# Editing an antibody Fv against pig alpha-2-HS-glycoprotein

The target was the cystatin fetuin-A-type domain of alpha-2-HS-glycoprotein from Sus scrofa: KVCPNCPLLAPLNDSRVVHAAESALAAFNAQSNGSYLQLVEISRAQLVPLSASVSVEFAVAVTDCVAKEAYSPTKCNLLVEKQYGFCKGTVTAKVNEEDVAVTCTVFQTQPV

The starting antibody Fv, numbered sequentially along each chain, was: VH: QVQLQESGPGLVKPSETLSLTCTVSGFSVRNHNLHWVRQAPGKGLEWLGVIHILGPTFYNTPFTSRLTISVDTSKNQFSLKLSSVTAADTAVYYCARGEDKSFPHWGQGTLVTVSS VL: EIVLTQSPDFQSVTPKEKVTITCRASQSVSNKLHWYQQKPDQSPKLLIKHASTLQSGIPSRFSGSGSGTDFTLTINSLEAEDAATYYCQQLSSNPTTFGQGTKLEIK

All structures and changes in binding described here were predicted by computation, and none was measured.

Round 1. Heavy p.Pro56Ser and p.Gly98Leu, with light p.Asn31Ser and p.Asn94Asp, weakened predicted binding relative to the starting design. Heavy Ser56 kept proline's contact with target Ala52 but lost Ala93. Heavy Leu98 packed against target Asn96, while heavy Asn33 lost its hydrogen bond to that residue and light Leu91 left target Val95. Neither light edit changed its own contacts, and no single edit could be blamed. The start remained the running best.

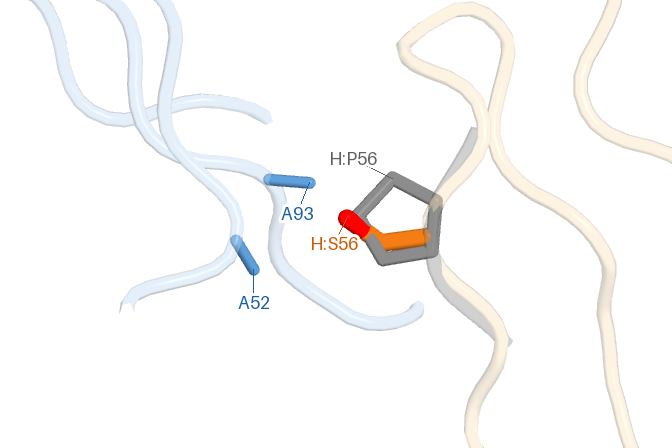
Heavy p.Pro56Ser is shown with the old side chain in gray, the new one in orange, and target Ala52 and Ala93 in blue. Only one of the repeated predictions is pictured each time, with dashes for its possible hydrogen bonds; only those that persist from model to model count as bonds in the text.

Round 2. Heavy p.Arg30Ser left predicted affinity about the same. Arginine had rested against target Ser15, which the shorter serine only grazed. Elsewhere, heavy His52 gained a hydrogen bond to the backbone of target Lys94, and light Leu91 lost target Val95. The long CDR-H1 side chain appeared dispensable, but the edit was not kept.

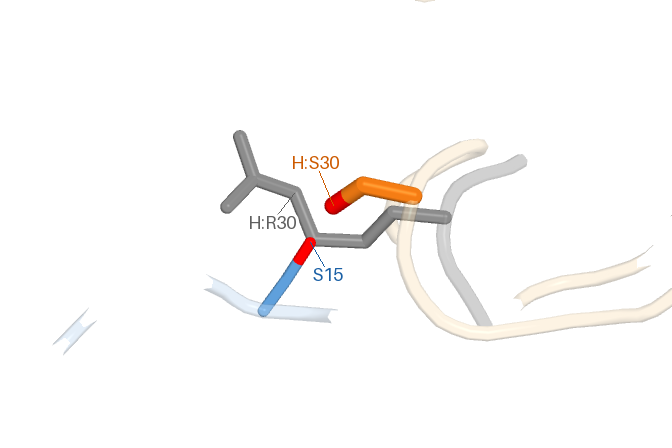
Heavy p.Arg30Ser is shown with target Ser15.

Round 3. With heavy p.Glu99Asn, predicted binding was essentially unchanged. This CDR-H3 position went from brushing target Asn96 to hydrogen bonding with it through the backbone. Heavy Asp100 also engaged target Asn96 and Glu97, and light Lys32 formed a salt bridge with the latter, while heavy Leu54 lost target Val54. The added polar contacts brought no net gain, and the running best stood.

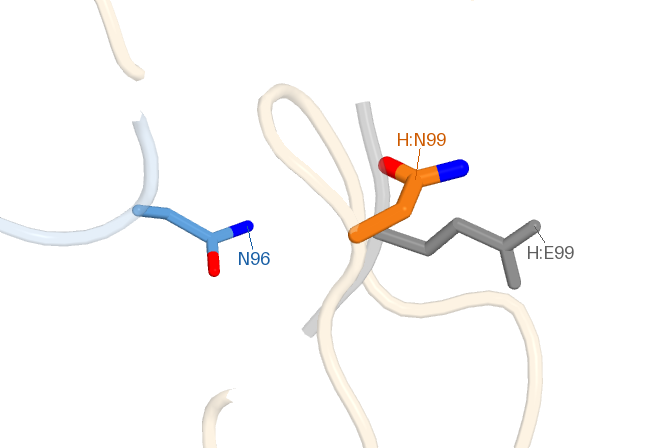
Heavy p.Glu99Asn is shown with target Asn96.

Round 4. Heavy p.Pro56Gly and light p.Asn94Asp made no appreciable difference to predicted affinity. Without the proline ring, heavy position 56 lost target Ala93 and scarcely reached Ala52. Light Asp94 lay against target Val95 as asparagine had, although light Leu91 lost that contact. New packing of heavy Leu54 on target Thr92 and heavy Lys101 on target Glu97 may have compensated. Neither edit was retained.

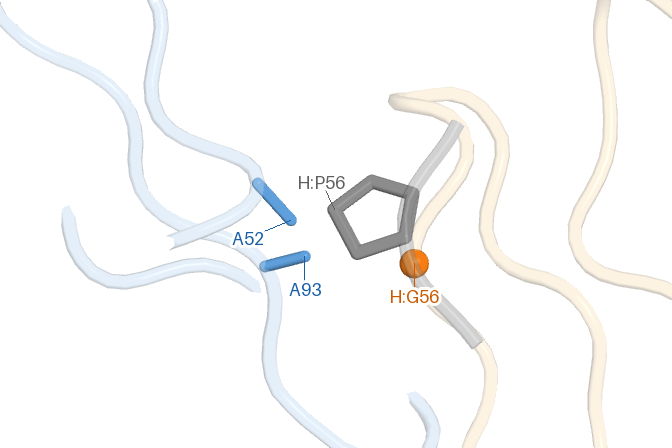
Heavy p.Pro56Gly is shown with target Ala52 and Ala93.

Round 5. Heavy p.His52Arg, p.Pro56Ile, p.Phe58Tyr and p.Lys101Ser were predicted to destabilize the complex severely and were discarded. In the running best, the three CDR-H2 residues gathered around target Ala93, with heavy His52 also contacting target Glu98 and the backbone of Glu97. Heavy Lys101 formed a salt bridge with target Glu97. The variant could not be placed reliably, so its contacts could not reveal the cause.

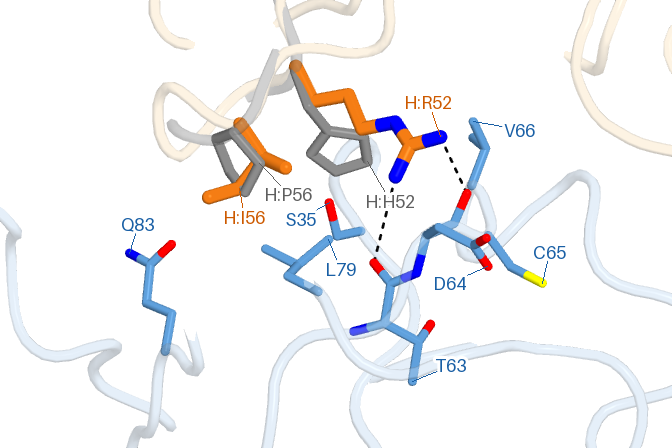
Heavy p.His52Arg and p.Pro56Ile are shown with target Ser35, Thr63, Asp64, Cys65 and Val66, the old binder overlaid on the new pose.

Round 6. After heavy p.Arg30Asn, p.His52Tyr, p.Pro56Met and p.Gly98Thr, predicted affinity fell steeply. The original residues had packed against target Ser15, Ala52, Ala93 and Glu98, and no trustworthy arrangement emerged for their replacements. Heavy positions 52 and 56 had also changed in round 5, and since 56 had tolerated glycine, suspicion fell more on 52. The running best was unchanged.

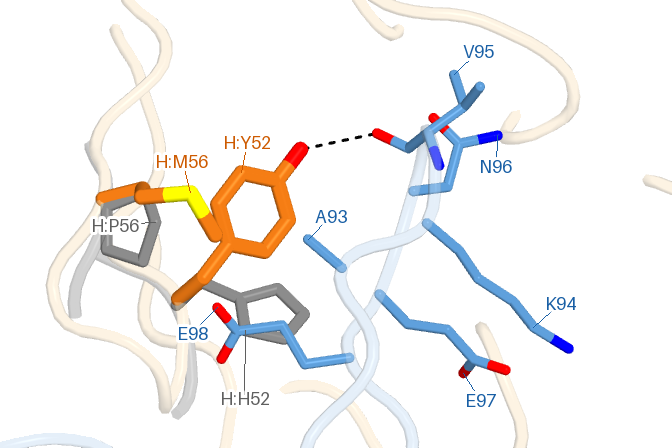
Heavy p.His52Tyr and p.Pro56Met are shown with target Ala93 through Glu98, the old binder overlaid on the new pose.

Round 7. Heavy p.Pro56Ile, p.Lys101Thr and p.Ser102Asn, with light p.Leu91Thr, held predicted binding roughly level. Heavy Ile56 kept target Ala52 and Ala93 and added Pro49. Heavy Thr101 touched target Glu97 without lysine's charge, but light Lys32 took over the salt bridge. Heavy position 102 still only skimmed target Asn96, and light Thr91 gave up leucine's packing on target Val95 and Asn96. The set was not kept, but it suggested that heavy Ile56 alone did not explain round 5.

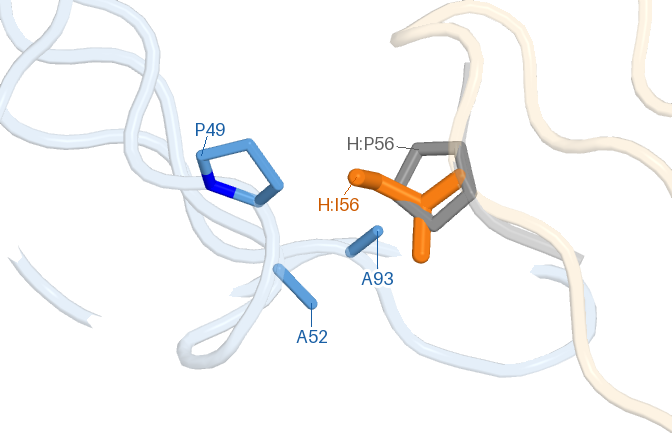
Heavy p.Pro56Ile is shown with target Pro49, Ala52 and Ala93.

Round 8. Heavy p.His52Gln and p.Leu54Tyr made predicted binding far weaker and were dropped. Heavy Leu54 had occupied a largely hydrophobic patch formed by target His19, Val54, Val91 and Ala93, where a helix met the strands. The new pose was uncertain. Tyrosine may have fitted that patch poorly, but the loss of histidine could equally have been responsible.

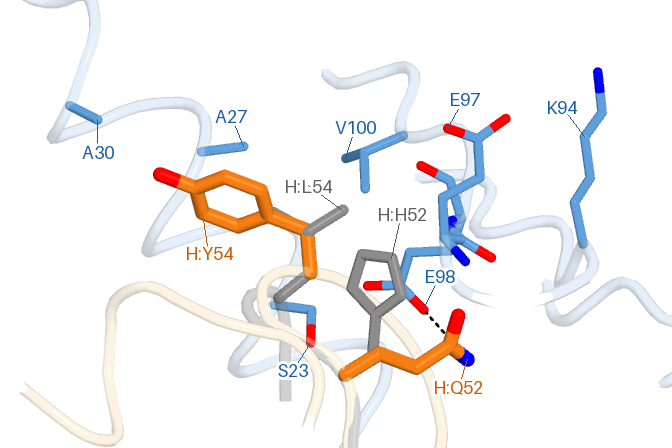
Heavy p.Leu54Tyr and p.His52Gln are shown with target Ser23, Ala27, Lys94, Glu97 and Glu98, the old binder overlaid on the new pose.

Round 9. With heavy p.His52Asn, p.Gly55Gln and p.Phe58Val, plus light p.Leu91Ser, the modelled interface deteriorated sharply. Heavy Phe58 had covered target Ala93 through Val95, light Leu91 had met target Val95 and Asn96, and heavy Gly55 had just reached target Arg16. Shrinking the hydrophobic side chains may have cost packing, but heavy His52 had changed too, and no dependable pose remained. The running best stood.

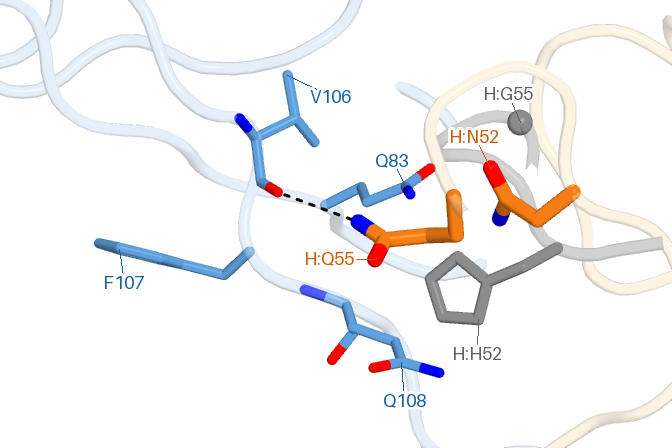
Heavy p.His52Asn and p.Gly55Gln are shown with target Gln83, Val106, Phe107 and Gln108, the old binder overlaid on the new pose.

Round 10. Heavy p.His52Asn, p.Ile53Tyr and p.Lys101Tyr, with light p.Gln55Leu, caused a large fall in predicted affinity and were rejected. Heavy Ile53 had leaned on target His19 and heavy Lys101 had paired with target Glu97, whereas light Gln55 had no persistent partner. The new contacts were too uncertain to interpret, but replacement of heavy His52 again accompanied a large loss.

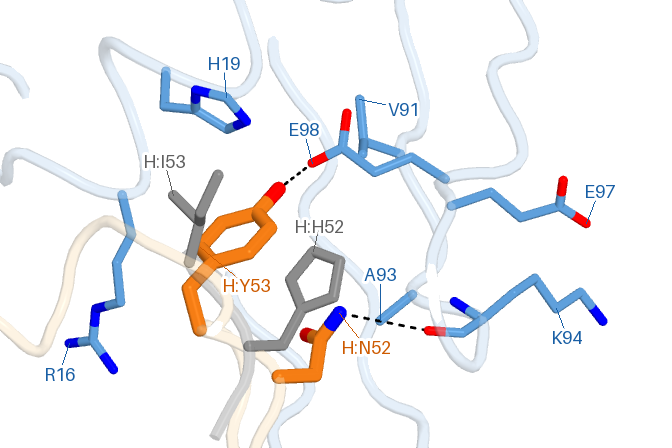
Heavy p.His52Asn and p.Ile53Tyr are shown with target Arg16, His19, Val91, Ala93, Lys94, Glu97 and Glu98.

Round 11. Heavy p.Asn33Ser, p.His52Ser, p.Leu54Glu and p.Glu99Leu were predicted to destabilize the complex greatly. Besides replacing the histidine, they removed an asparagine that had hydrogen bonded to target Asn96 and put a charge where leucine had met the hydrophobic patch. Burying a carboxylate is generally costly, but without a reliable pose that explanation remained conjecture. None was carried forward.

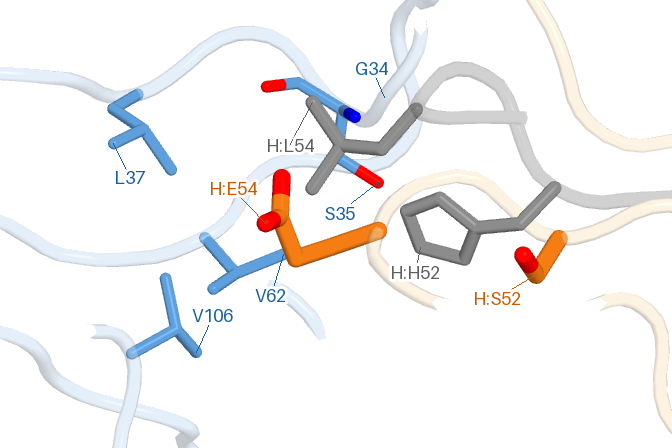
Heavy p.Leu54Glu and p.His52Ser are shown with target Gly34, Ser35, Leu37, Val62 and Val106, the old binder overlaid on the new pose.

Round 12. Heavy p.Ile53Arg made predicted binding stronger. Arginine preserved isoleucine's packing on target His19 and added a hydrogen bond to target Ser23 and a salt bridge with target Glu98. Heavy Arg30 and Asn31 also gained hydrogen bonds to target His19, while heavy Leu54 lost contact with it. Arginine probably suited the site because its long stem could pack while its charged tip reached polar partners on both helix and loop. This design became the running best.

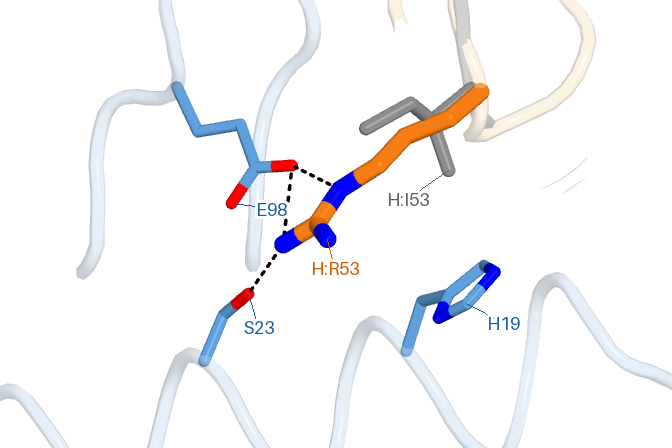
Heavy p.Ile53Arg is shown with target His19, Ser23 and Glu98.

Round 13. With heavy p.His52Gly, predicted affinity fell far below that of the new running best. Glycine removed the ring that had lain against target Ala93 and Glu98, and the binder had no convincing placement. The edit was discarded, but it showed that losing this histidine was enough by itself to produce a large predicted loss.

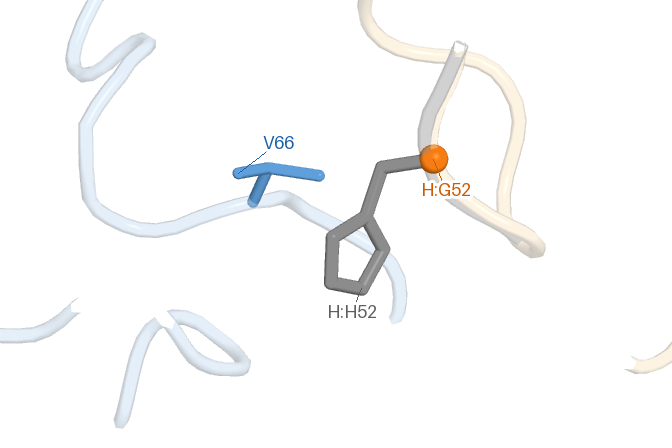
Heavy p.His52Gly is shown with target Val66, the old binder overlaid on the new pose.

Round 14. Heavy p.Leu54Met, p.Phe58Thr and p.Lys101Tyr, with light p.Asn94Trp, left predicted binding much weaker and were set aside. Heavy Leu54 had nestled among target Arg16, Ala20, Val54, Val91, Ala93 and Glu98. Heavy Phe58 and light Asn94 had touched target Val95, and heavy Lys101 had paired with target Glu97. No credible pose emerged to separate the edits, but keeping heavy His52 was evidently not sufficient.

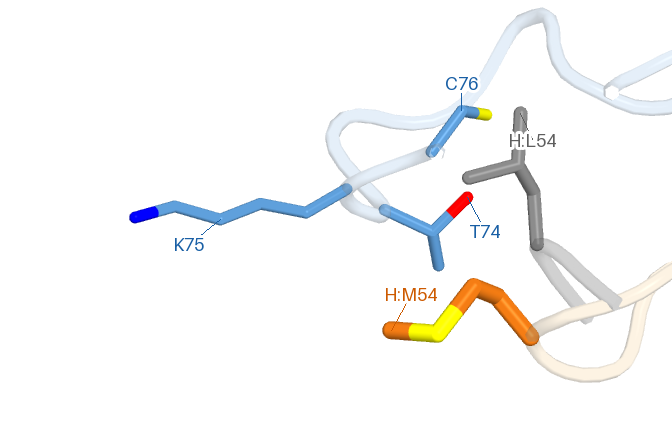
Heavy p.Leu54Met is shown with target Thr74, Lys75 and Cys76, the old binder overlaid on the new pose.

Round 15. Light p.Thr96Ala probably weakened predicted binding and was not kept. Neither residue contacted the target consistently, so any effect was presumably indirect. Heavy His35 lost its hydrogen bond to target Asn96, heavy Val50 left target Val95, and heavy Leu54 left target Ala20. Heavy Asn33 and His52 gained contacts, however, leaving no clear explanation.

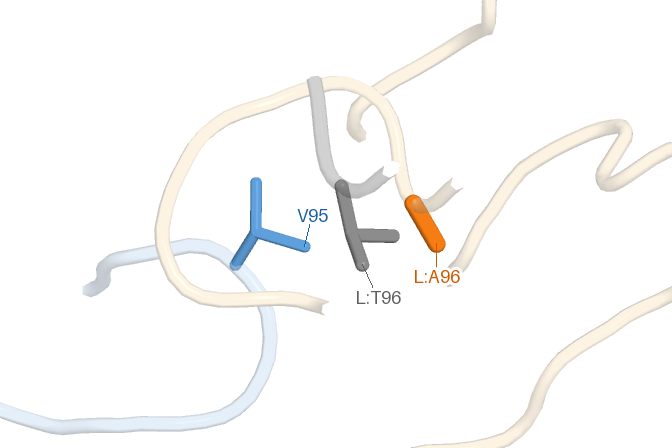
Light p.Thr96Ala is shown with target Val95.

Round 16. With heavy p.Arg30Ser and light p.Lys32Asn, p.Leu91Val and p.Pro95Ser, the modelled interface improved. Heavy Ser30 kept the backbone hydrogen bond to target His19, and light position 32 still lacked a steady partner. Light Val91 retained target Asn96, although it and light Asn94 stopped packing on target Val95. The backbone of light Ser95 now bonded to target Asn96, and light Ser93 paired backbone to backbone with target Val95. Replacing proline frees a backbone amide and may have let CDR-L3 settle against the target loop, though that edit was not isolated. All four entered the running best.

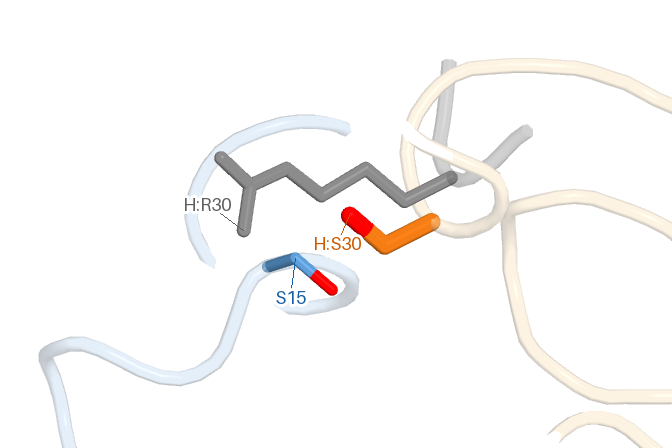
Heavy p.Arg30Ser is shown with target Ser15.

Round 17. After heavy p.Gly98Phe and light p.Thr96Val, predicted affinity rose. Heavy Phe98 packed against target Asn96, where glycine had made no lasting contact. Light Val96 gave up threonine's hydrogen bond to target Asn96 and only grazed Val95, but light Ser92 gained a backbone pairing with target Asn96. Light Val91 gained target Val95, and heavy Leu54 regained target Val54. Better packing plausibly outweighed the loss of the salt bridge between heavy Lys101 and target Glu97. Both edits were carried forward, their separate contributions unknown.

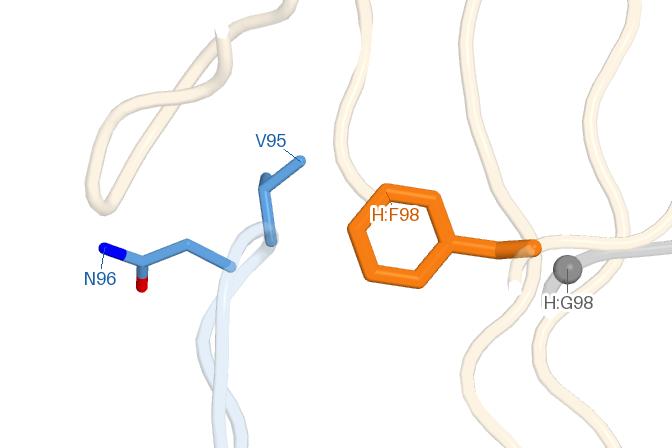
Heavy p.Gly98Phe is shown with target Val95 and Asn96.

Round 18. Heavy p.His52Ile was predicted to destabilize the complex greatly and was rejected. Isoleucine kept target Ala93 but lost Glu98. Heavy Ser30 and Asn31 lost their hold on target His19, while heavy Arg53 gained a hydrogen bond to it and heavy Leu54 picked up target Ser15 and Arg16. A branched hydrocarbon apparently could not replace the flat, polar ring, which may have helped position the heavy loops against the helix.

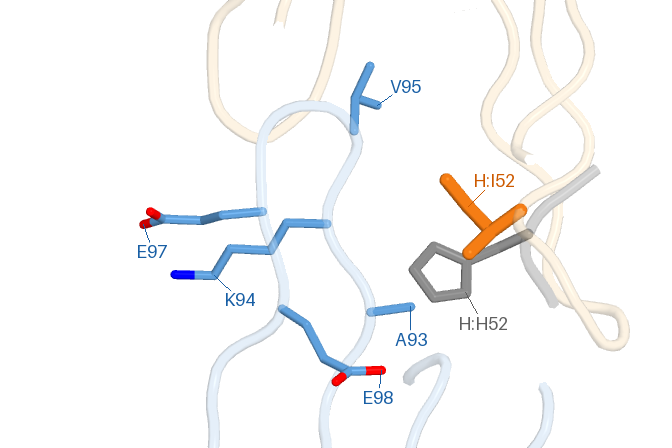
Heavy p.His52Ile is shown with target Ala93, Lys94, Val95, Glu97 and Glu98.

The best design overall came from round 17, with a confidently modelled interface and far stronger predicted binding than the start. It carried heavy p.Arg30Ser, p.Ile53Arg and p.Gly98Phe, and light p.Lys32Asn, p.Leu91Val, p.Pro95Ser and p.Thr96Val.

Its sequence was: VH: QVQLQESGPGLVKPSETLSLTCTVSGFSVSNHNLHWVRQAPGKGLEWLGVIHRLGPTFYNTPFTSRLTISVDTSKNQFSLKLSSVTAADTAVYYCARFEDKSFPHWGQGTLVTVSS VL: EIVLTQSPDFQSVTPKEKVTITCRASQSVSNNLHWYQQKPDQSPKLLIKHASTLQSGIPSRFSGSGSGTDFTLTINSLEAEDAATYYCQQVSSNSVTFGQGTKLEIK

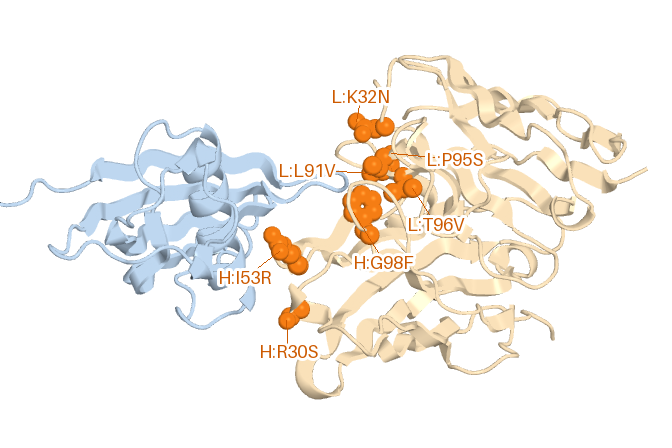
The whole final complex is shown with the target in pale blue, the binder in pale orange, and side chains that differ from the start as orange spheres.

The predictions favored a binder that held both the target helix around His19 and the target stretch from Ala93 to Glu98. CDR-H2 joined them, with histidine at heavy 52 against target Ala93 and Glu98, and arginine at heavy 53 reaching target His19, Ser23 and Glu98. Single edits supported both choices. Leucine at heavy 54 covered the hydrophobic patch, and phenylalanine at heavy 58 lay along target Ala93 through Val95, although the case for keeping these rested on combined edits.

Around target Val95 and Asn96, the predictions favored nonpolar packing, supplied by heavy Trp47, heavy Phe98 and light Val91, together with backbone hydrogen bonds from CDR-L3. Heavy positions 30 and 56 were more permissive, and the salt bridge from heavy Lys101 appeared dispensable. The predictions argued against changing several packing residues around heavy 54 and 58 at once, and above all against replacing heavy His52, where every substitute tried came with far weaker predicted binding.